Redesigning a minibinder against the immunity protein Imm1

The starting design is a helical minibinder of 94 residues, modelled against the immunity protein Imm1 from Pseudonocardiaceae. Every structure and binding effect described here is computed, not measured.

Target sequence: MTLQAQFWVHEQGQPPREQTVELADADDVRAFIKTLADEQVGDALLTHTRRPRVETLIPDEDSPGQFLTTPDHSVIVGVHGRRGAISYRGADGHHAEPVHLYSHGEEPDHPVVYETDEFPPRCELPVESVTQALIEFLETAARPLSITWQPGVDPT

Starting design: MEEFEAIKKLIVKFLERNGASEYAEDVAEAVDAIFEGNFSKVQEVIEQLKDDEDILEALAVVLKKLINDPSLDERIKRRMKMVKKIISKILKKQ

Computed backbone of the complex, before any changes:
């Protein structure tokens, strides 16, 4: 079972270069966190290969009567120096509706942007906590419970 | 693959309805590149359109609608967000 991670590498004067990697164990997660800490990388989108796929509203033209599918969740993770943040969107155990939650730490007192998404104030945790949360996600396929979560500040 | 074609057709139809059909081929190429994750090709196509701010602004509007569509794959929406950033950088340089 793996996490699939998608991110971009930014080099001066070059277009973004998309990377996709698979994380199979805790050592892969630790190496991945070091990659996210690089100035040339913003955030990453993670999905768990054990999680189910759900149907969209888009018909599959190759299979009449069927619809295209997508993972039932997504995770965004970003790292700046010794701190980082995680968001979780999608199916969440006992909830009837999908959730959209962000990590909840003590800093900073303003929103954070790692790449494309804005994280709410006080979203950041020590990078070690982010690392352990991703290891938990790899091992359980569920939203990590080793950290505290908050809703976003934007209305849905 | 079918999600790609449906989105490409939507964007092309949008351009045609807004009097920009001469760019349909270039934009279709850019859409293909987005779905392949080929941002070198995406940037090249957007650079070819940089002198037509009306077209770039129209593309940004379409991308915003797609980014907010809950039925679309999150990876594809992330790529669209990145394309929107590339467009914004090009427009600011001008």
């Amino acid at each position: 079972m793996t996490l699939q991670a998608q991110f971009w590498v930014h080099e001066q004067g070059q277009p973004p270069r998309e990377q996709t990697v698979e994380l199979a164990d805790a050592d892969d997660v630790r190496a991945f966190i070091k990659t996210l800490a690089d100035e040339q990388v913003g955030d990453a989108l993670l999905t768990h290969t054990r999680r189910p796929r759900v149907e969209t509203l888009i018909p599959d033209e190759d299979s009449p009567g069927q619809f295209l599918t997508t993972p039932d969740h997504s995770v965004i993770v970003g790292v700046h120096g010794r701190r980082g943040a995680i968001s979780y969107r999608g199916a969440d155990g006992h909830h009837a509706e999908p959730v959209h939650l962000y990590s909840h730490g003590e800093e900073p007192d303003h929103p954070v942007v790692y790449e494309t998404d804005e994280f709410p104030p006080r979203c950041e945790l020590p990078v070690e906590s982010v690392t352990q949360a991703l290891i938990e996600f790899l091992e359980t396929a569920a939203r990590p419970l080793s950290i505290t979560w908050q809703p976003g500040v934007d209305p849905t | 693959m079918e999600e790609f074609e449906a989105i490409k057709k939507l964007i092309v139809k949008f351009l045609e309805r807004n009097g920009a059909s001469e760019y349909a081929e270039d934009v279709a190429e850019a859409v293909d590149a987005i779905f392949e994750g080929n941002f070198s090709k995406v940037q090249e196509v957007i650079e070819q359109l940089k002198d037509d701010e009306d077209i770039l602004e129209a593309l940004a509007v379409v991308l915003k609608k797609l980014i907010n569509d809950p039925s679309l794959d999150e990876r594809i929406k992330r790529r669209m967000k990145m394309v929107k950033k590339i467009i914004s950088k090009i427009l600011k340089k001008q």

The binder rests mainly on its helix 5. There, R78 lies against target W8, A44 and L45, hydrogen-bonds to Q6 and pairs with D43, while binder M82 nestles among target W8, H10, P16 and E115. Binder R79, K81 and K85 form salt bridges with target E18, D117 and E115, respectively. From helix 3, F39 meets target W8 and Q43 meets target P15. Near the binder's N terminus, E3 touches target L68, and E2 sits by the target's acidic D60 and D62.

All changes are in the binder. Each mutant is compared with the parent sequence, meaning the best design up to that point.

1. With D to H at position 73 and R to K at position 75, predicted binding is about the same. The loop histidine leans on target T70 and P71, which the aspartate only grazed. The lysine trades a hydrogen bond to target Q4 for contact with Q6 and L45.

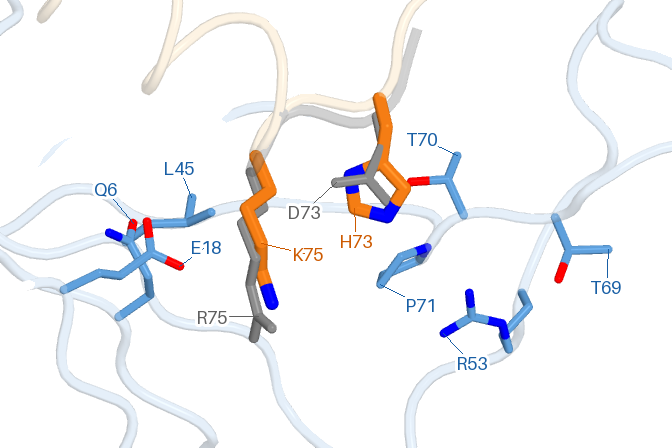
D to H at position 73 and R to K at position 75 near target Q6, L45, T70 and P71, with old side chains gray, new ones orange and target residues blue. These views use one predicted model apiece and draw its polar contacts as dashes; only those that persist from model to model count as bonds in the text.

2. Changing E to H at position 2 and K to Y at position 81 gives no expected gain or loss. The histidine replaces a like-charge encounter with a hydrogen bond to target D62. The tyrosine gives up the salt bridge to target D117 and bonds to the backbone of E115. These effects may cancel, or each may be small.

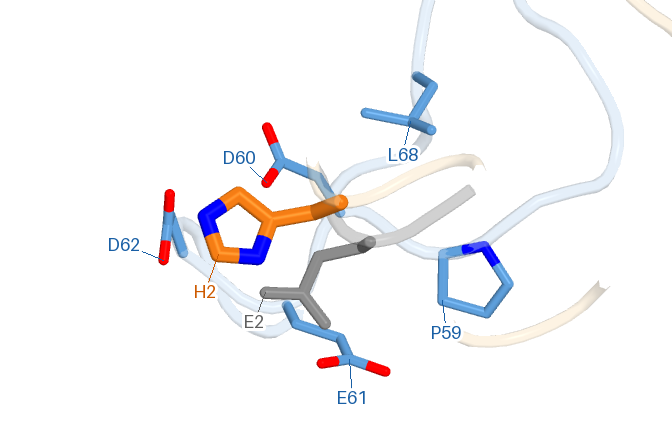
E to H at position 2, beside target D60, E61 and D62.

3. The mutant with E to P at position 2 is predicted to bind much like the parent sequence. Proline removes the negative charge near target D60 and D62 and only brushes L68, so relieving that repulsion seems insufficient by itself.

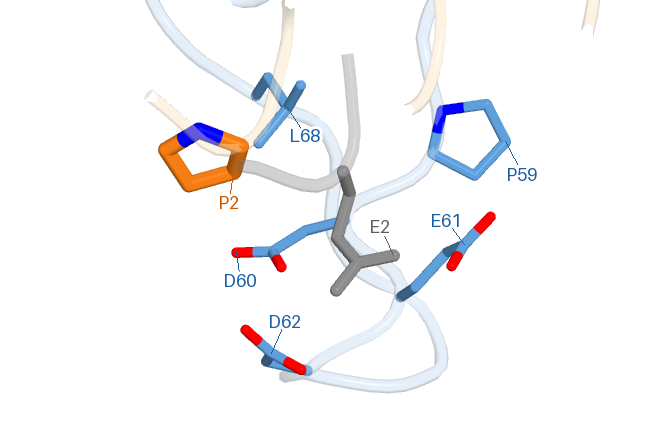
E to P at position 2, near target D60, D62 and L68.

4. Together, G to A at position 37 and F to M at position 39 leave predicted binding level. The alanine's methyl group reaches target E18, while position 39 shifts from target W8 to P16, exchanging one nonpolar contact for another.

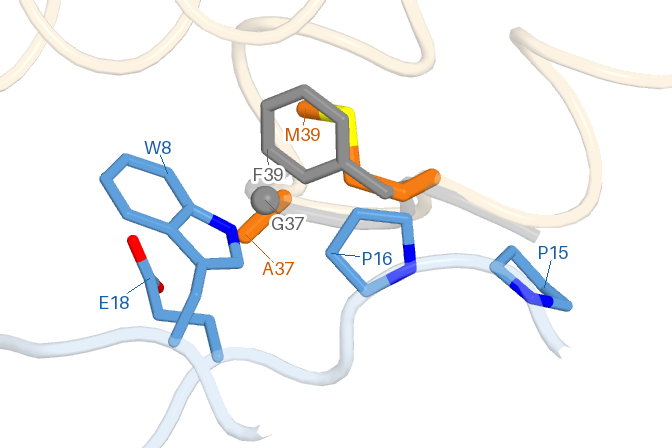
G to A at position 37 and F to M at position 39, with target W8, P16 and E18.

5. Changing R to E at position 78 is expected to give a far weaker binder. The mutant cannot be placed reliably on the target, so its contacts are unknown. A likely cause is that a negative charge now occupies the position that paired with target D43.

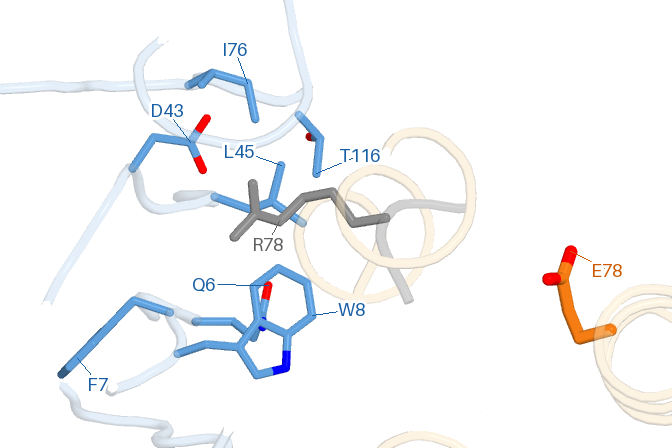
R to E at position 78, overlaid on the parent sequence's pose, with target Q6, W8, D43 and L45.

6. With R to H at position 79, expected binding hardly moves. The salt bridge to target E18 becomes a hydrogen bond, and the ring rests against target W8. Binder R75 takes over the pairing with target E18, which may compensate.

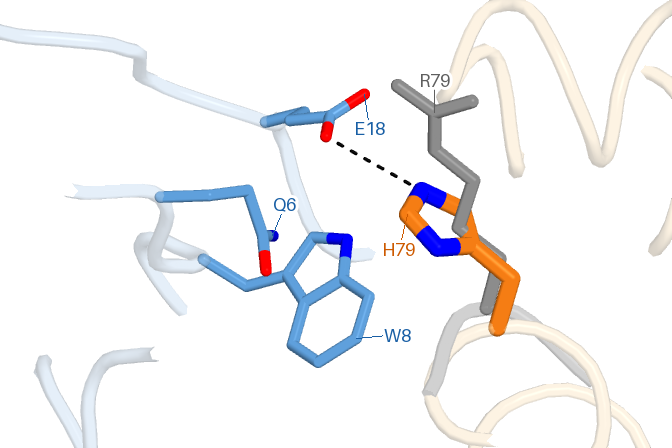
R to H at position 79, with target Q6, W8 and E18.

7. The change R to M at position 78 is predicted to make little difference. Methionine loses the salt bridge to target D43 and settles against Q6 and F7, while binder R75 gains a backbone hydrogen bond with target Q6. Read alongside mutant 5, this suggests that the site can do without a positive charge but rejects a negative one.

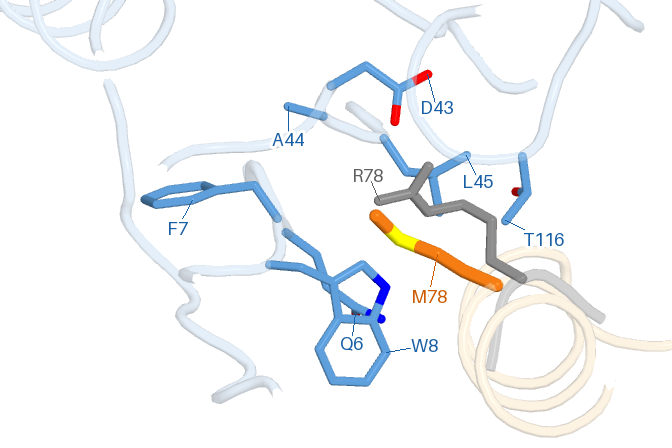
R to M at position 78, among target Q6, F7, W8 and D43.

8. Combining E to A at position 74 with R to Y at position 79 yields about the same predicted binding. Position 74 moves from target S74 to L45. The tyrosine, like the earlier histidine, touches target W8 and hydrogen-bonds to E18. The binder also shifts, and its M82 loses touch with target H10 and P16.

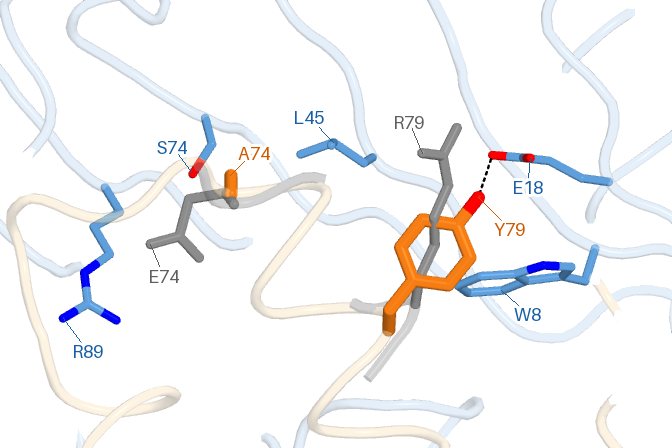
E to A at position 74 and R to Y at position 79, with target W8, E18, L45 and S74.

9. With E to M at position 3, the mutant is predicted to bind more tightly, and it becomes the parent sequence. Glutamate touched only target L68, whereas methionine also reaches T56 and I58. A flexible, uncharged side chain probably suits this largely nonpolar patch better. Elsewhere, binder K9 gains a salt bridge to target E61.

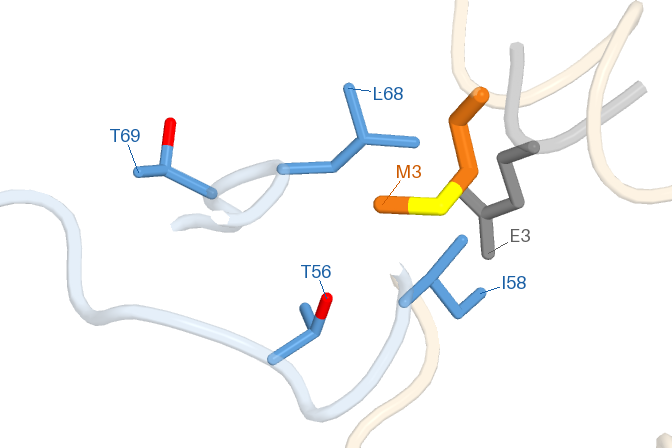
E to M at position 3, with target T56, I58 and L68.

10. Changing E to R at position 74 and R to K at position 75 leaves the expected strength unaltered. In the parent sequence, E74 now pairs with target R89. Arginine puts a like charge there instead, though it hydrogen-bonds to target S74, and the lysine adds contact with target Q6. That salt bridge appears dispensable.

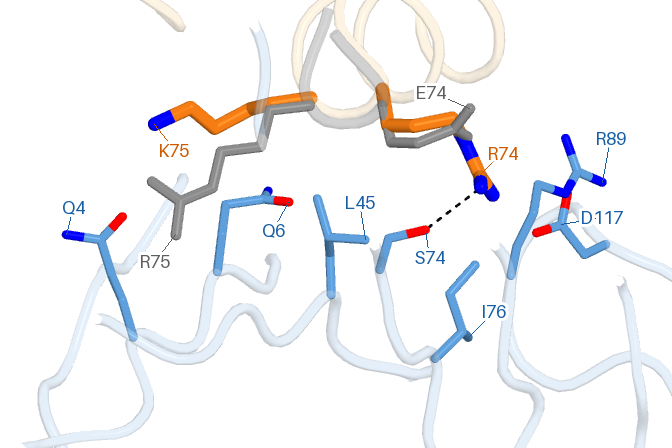
E to R at position 74 and R to K at position 75, with target Q6, L45, S74 and R89.

11. The mutant with L to M at position 10 and S to Y at position 71 is expected to be a stronger binder, and both changes are kept. Neither residue at position 10 makes lasting contact with the target. At position 71, tyrosine meets target L57 as serine did, perhaps covering more of it. The two contributions cannot be separated.

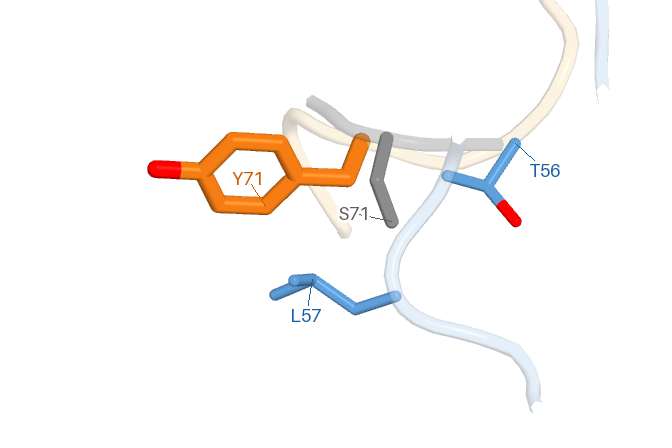
S to Y at position 71, beside target T56 and L57.

12. On its own, E to A at position 74 has no appreciable predicted effect. Alanine gives up target S74 and R89 for L45, again suggesting that the salt bridge is optional. Binder Y71 also parts from target L57, a reason for caution in crediting that contact.

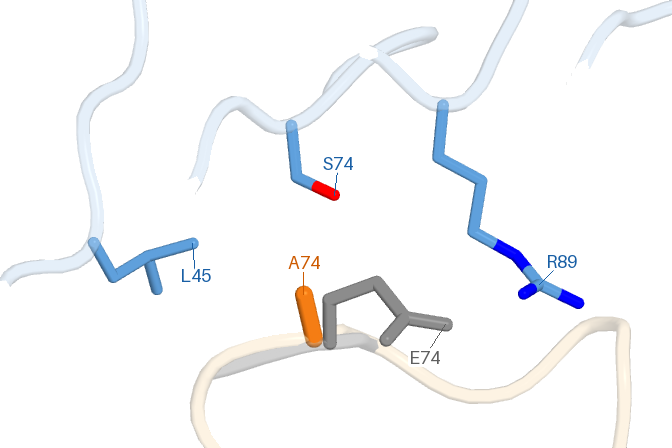
E to A at position 74, with target L45, S74 and R89.

13. When E to A at position 74 comes with M to A at position 82, the mutant is predicted to bind far more weakly. No dependable bound arrangement emerges. Since the first change was harmless alone, suspicion falls on the second, or on the combination. Alanine is probably too small to fill methionine's place among target W8, H10, P16 and E115.

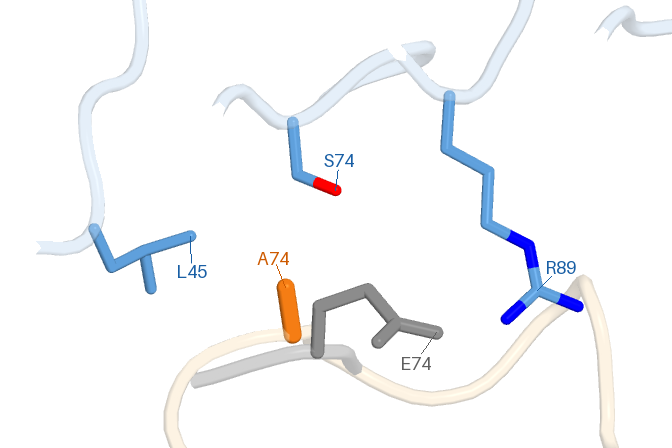
E to A at position 74, one of this mutant's changes, near target L45, S74 and R89.

14. A far weaker binder is expected from Q to L at position 43. Leucine presses against target P15, which glutamine only skims in the parent sequence. Meanwhile, binder D73 and R75 lose their contacts with target T70 and P71. These modest differences do not explain so large a drop.

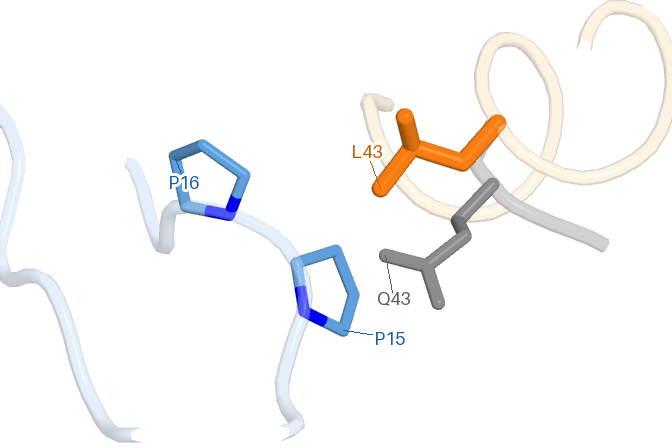
Q to L at position 43, beside target P15 and P16.

15. With E to Q at position 2, the design is predicted to bind more weakly. Glutamine removes the repulsion, hydrogen-bonds to target D62 and stays against L68, all of which looks favorable. The cost may lie elsewhere, as binder R78 loses its hydrogen bond to the backbone of target D43. As in mutants 2 and 3, neutralizing this position brings no gain.

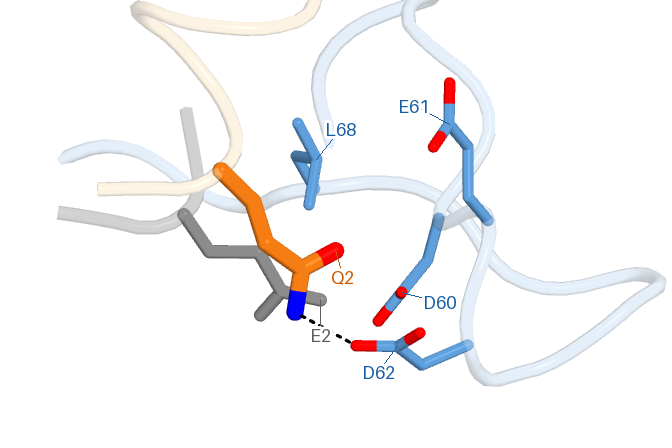
E to Q at position 2, with target D60, D62 and L68.

16. Changing S to T at position 40 and R to Q at position 75 gives a mutant predicted to bind more tightly, which becomes the parent sequence. Threonine, like serine, scarcely reaches target P15. Arginine lay on target L45 and P71, close to the positive R53, whereas glutamine rests against target Q6. Removing that repulsion may help, consistent with the lack of gain when lysine kept the charge, but neither change is tested alone.

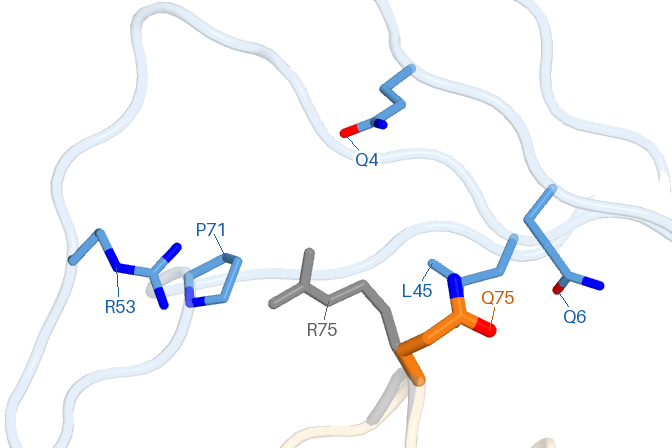
R to Q at position 75, with target Q6, L45, R53 and P71.

17. With G to A at position 37 and Q to L at position 43, the mutant is expected to be a much weaker binder. The new side chains make fuller contact with target E18 and P15, but binder M1 loses its hold on target D60, E61 and D62. Leucine is the likelier cause, since it was damaging alone and the alanine was tolerated in mutant 4.

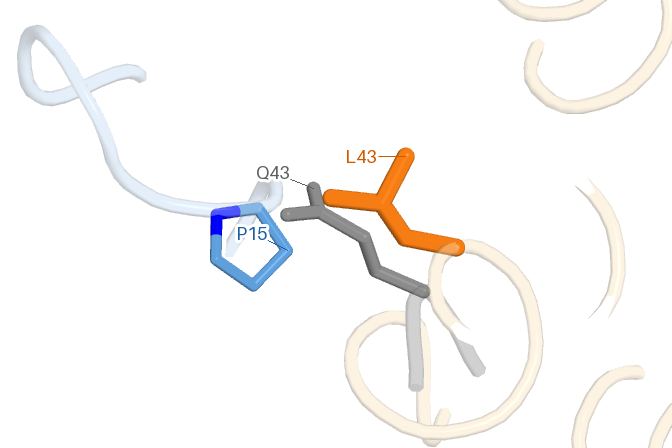
Q to L at position 43, next to target P15.

The best design overall is mutant 16, predicted to bind far more tightly than the start, with a confidently modelled interface. It carries E to M at position 3, L to M at position 10, S to T at position 40, S to Y at position 71 and R to Q at position 75.

Final design: MEMFEAIKKMIVKFLERNGASEYAEDVAEAVDAIFEGNFTKVQEVIEQLKDDEDILEALAVVLKKLINDPYLDEQIKRRMKMVKKIISKILKKQ

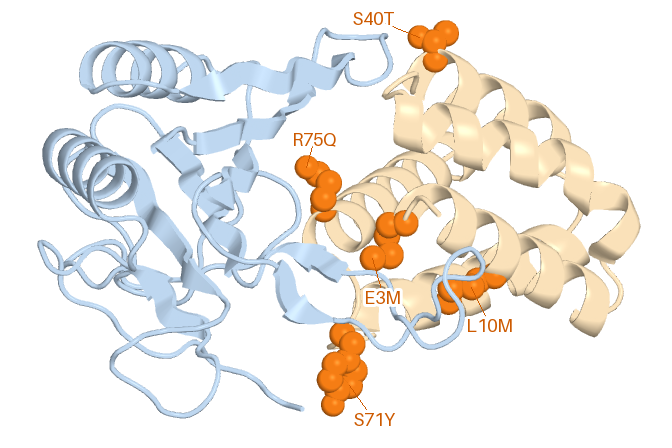
The final complex, with the target pale blue, the binder pale orange and side chains that differ from the start as orange spheres.

Against Imm1, the predictions favor a binder anchored by helix 5 around target W8. Binder position 78 suits a long side chain, arginine or methionine, and position 82 appears to need nonpolar bulk. Methionine is favored over glutamate at position 3, near target L68. Tyrosine at 71 and neutral glutamine at 75 are worth keeping, although each arrived with another change. Position 74 is permissive, and position 79 accepts arginine, histidine or tyrosine, each able to bond with target E18. The predictions argue against glutamate at 78, leucine at 43, glutamine at 2 and probably alanine at 82.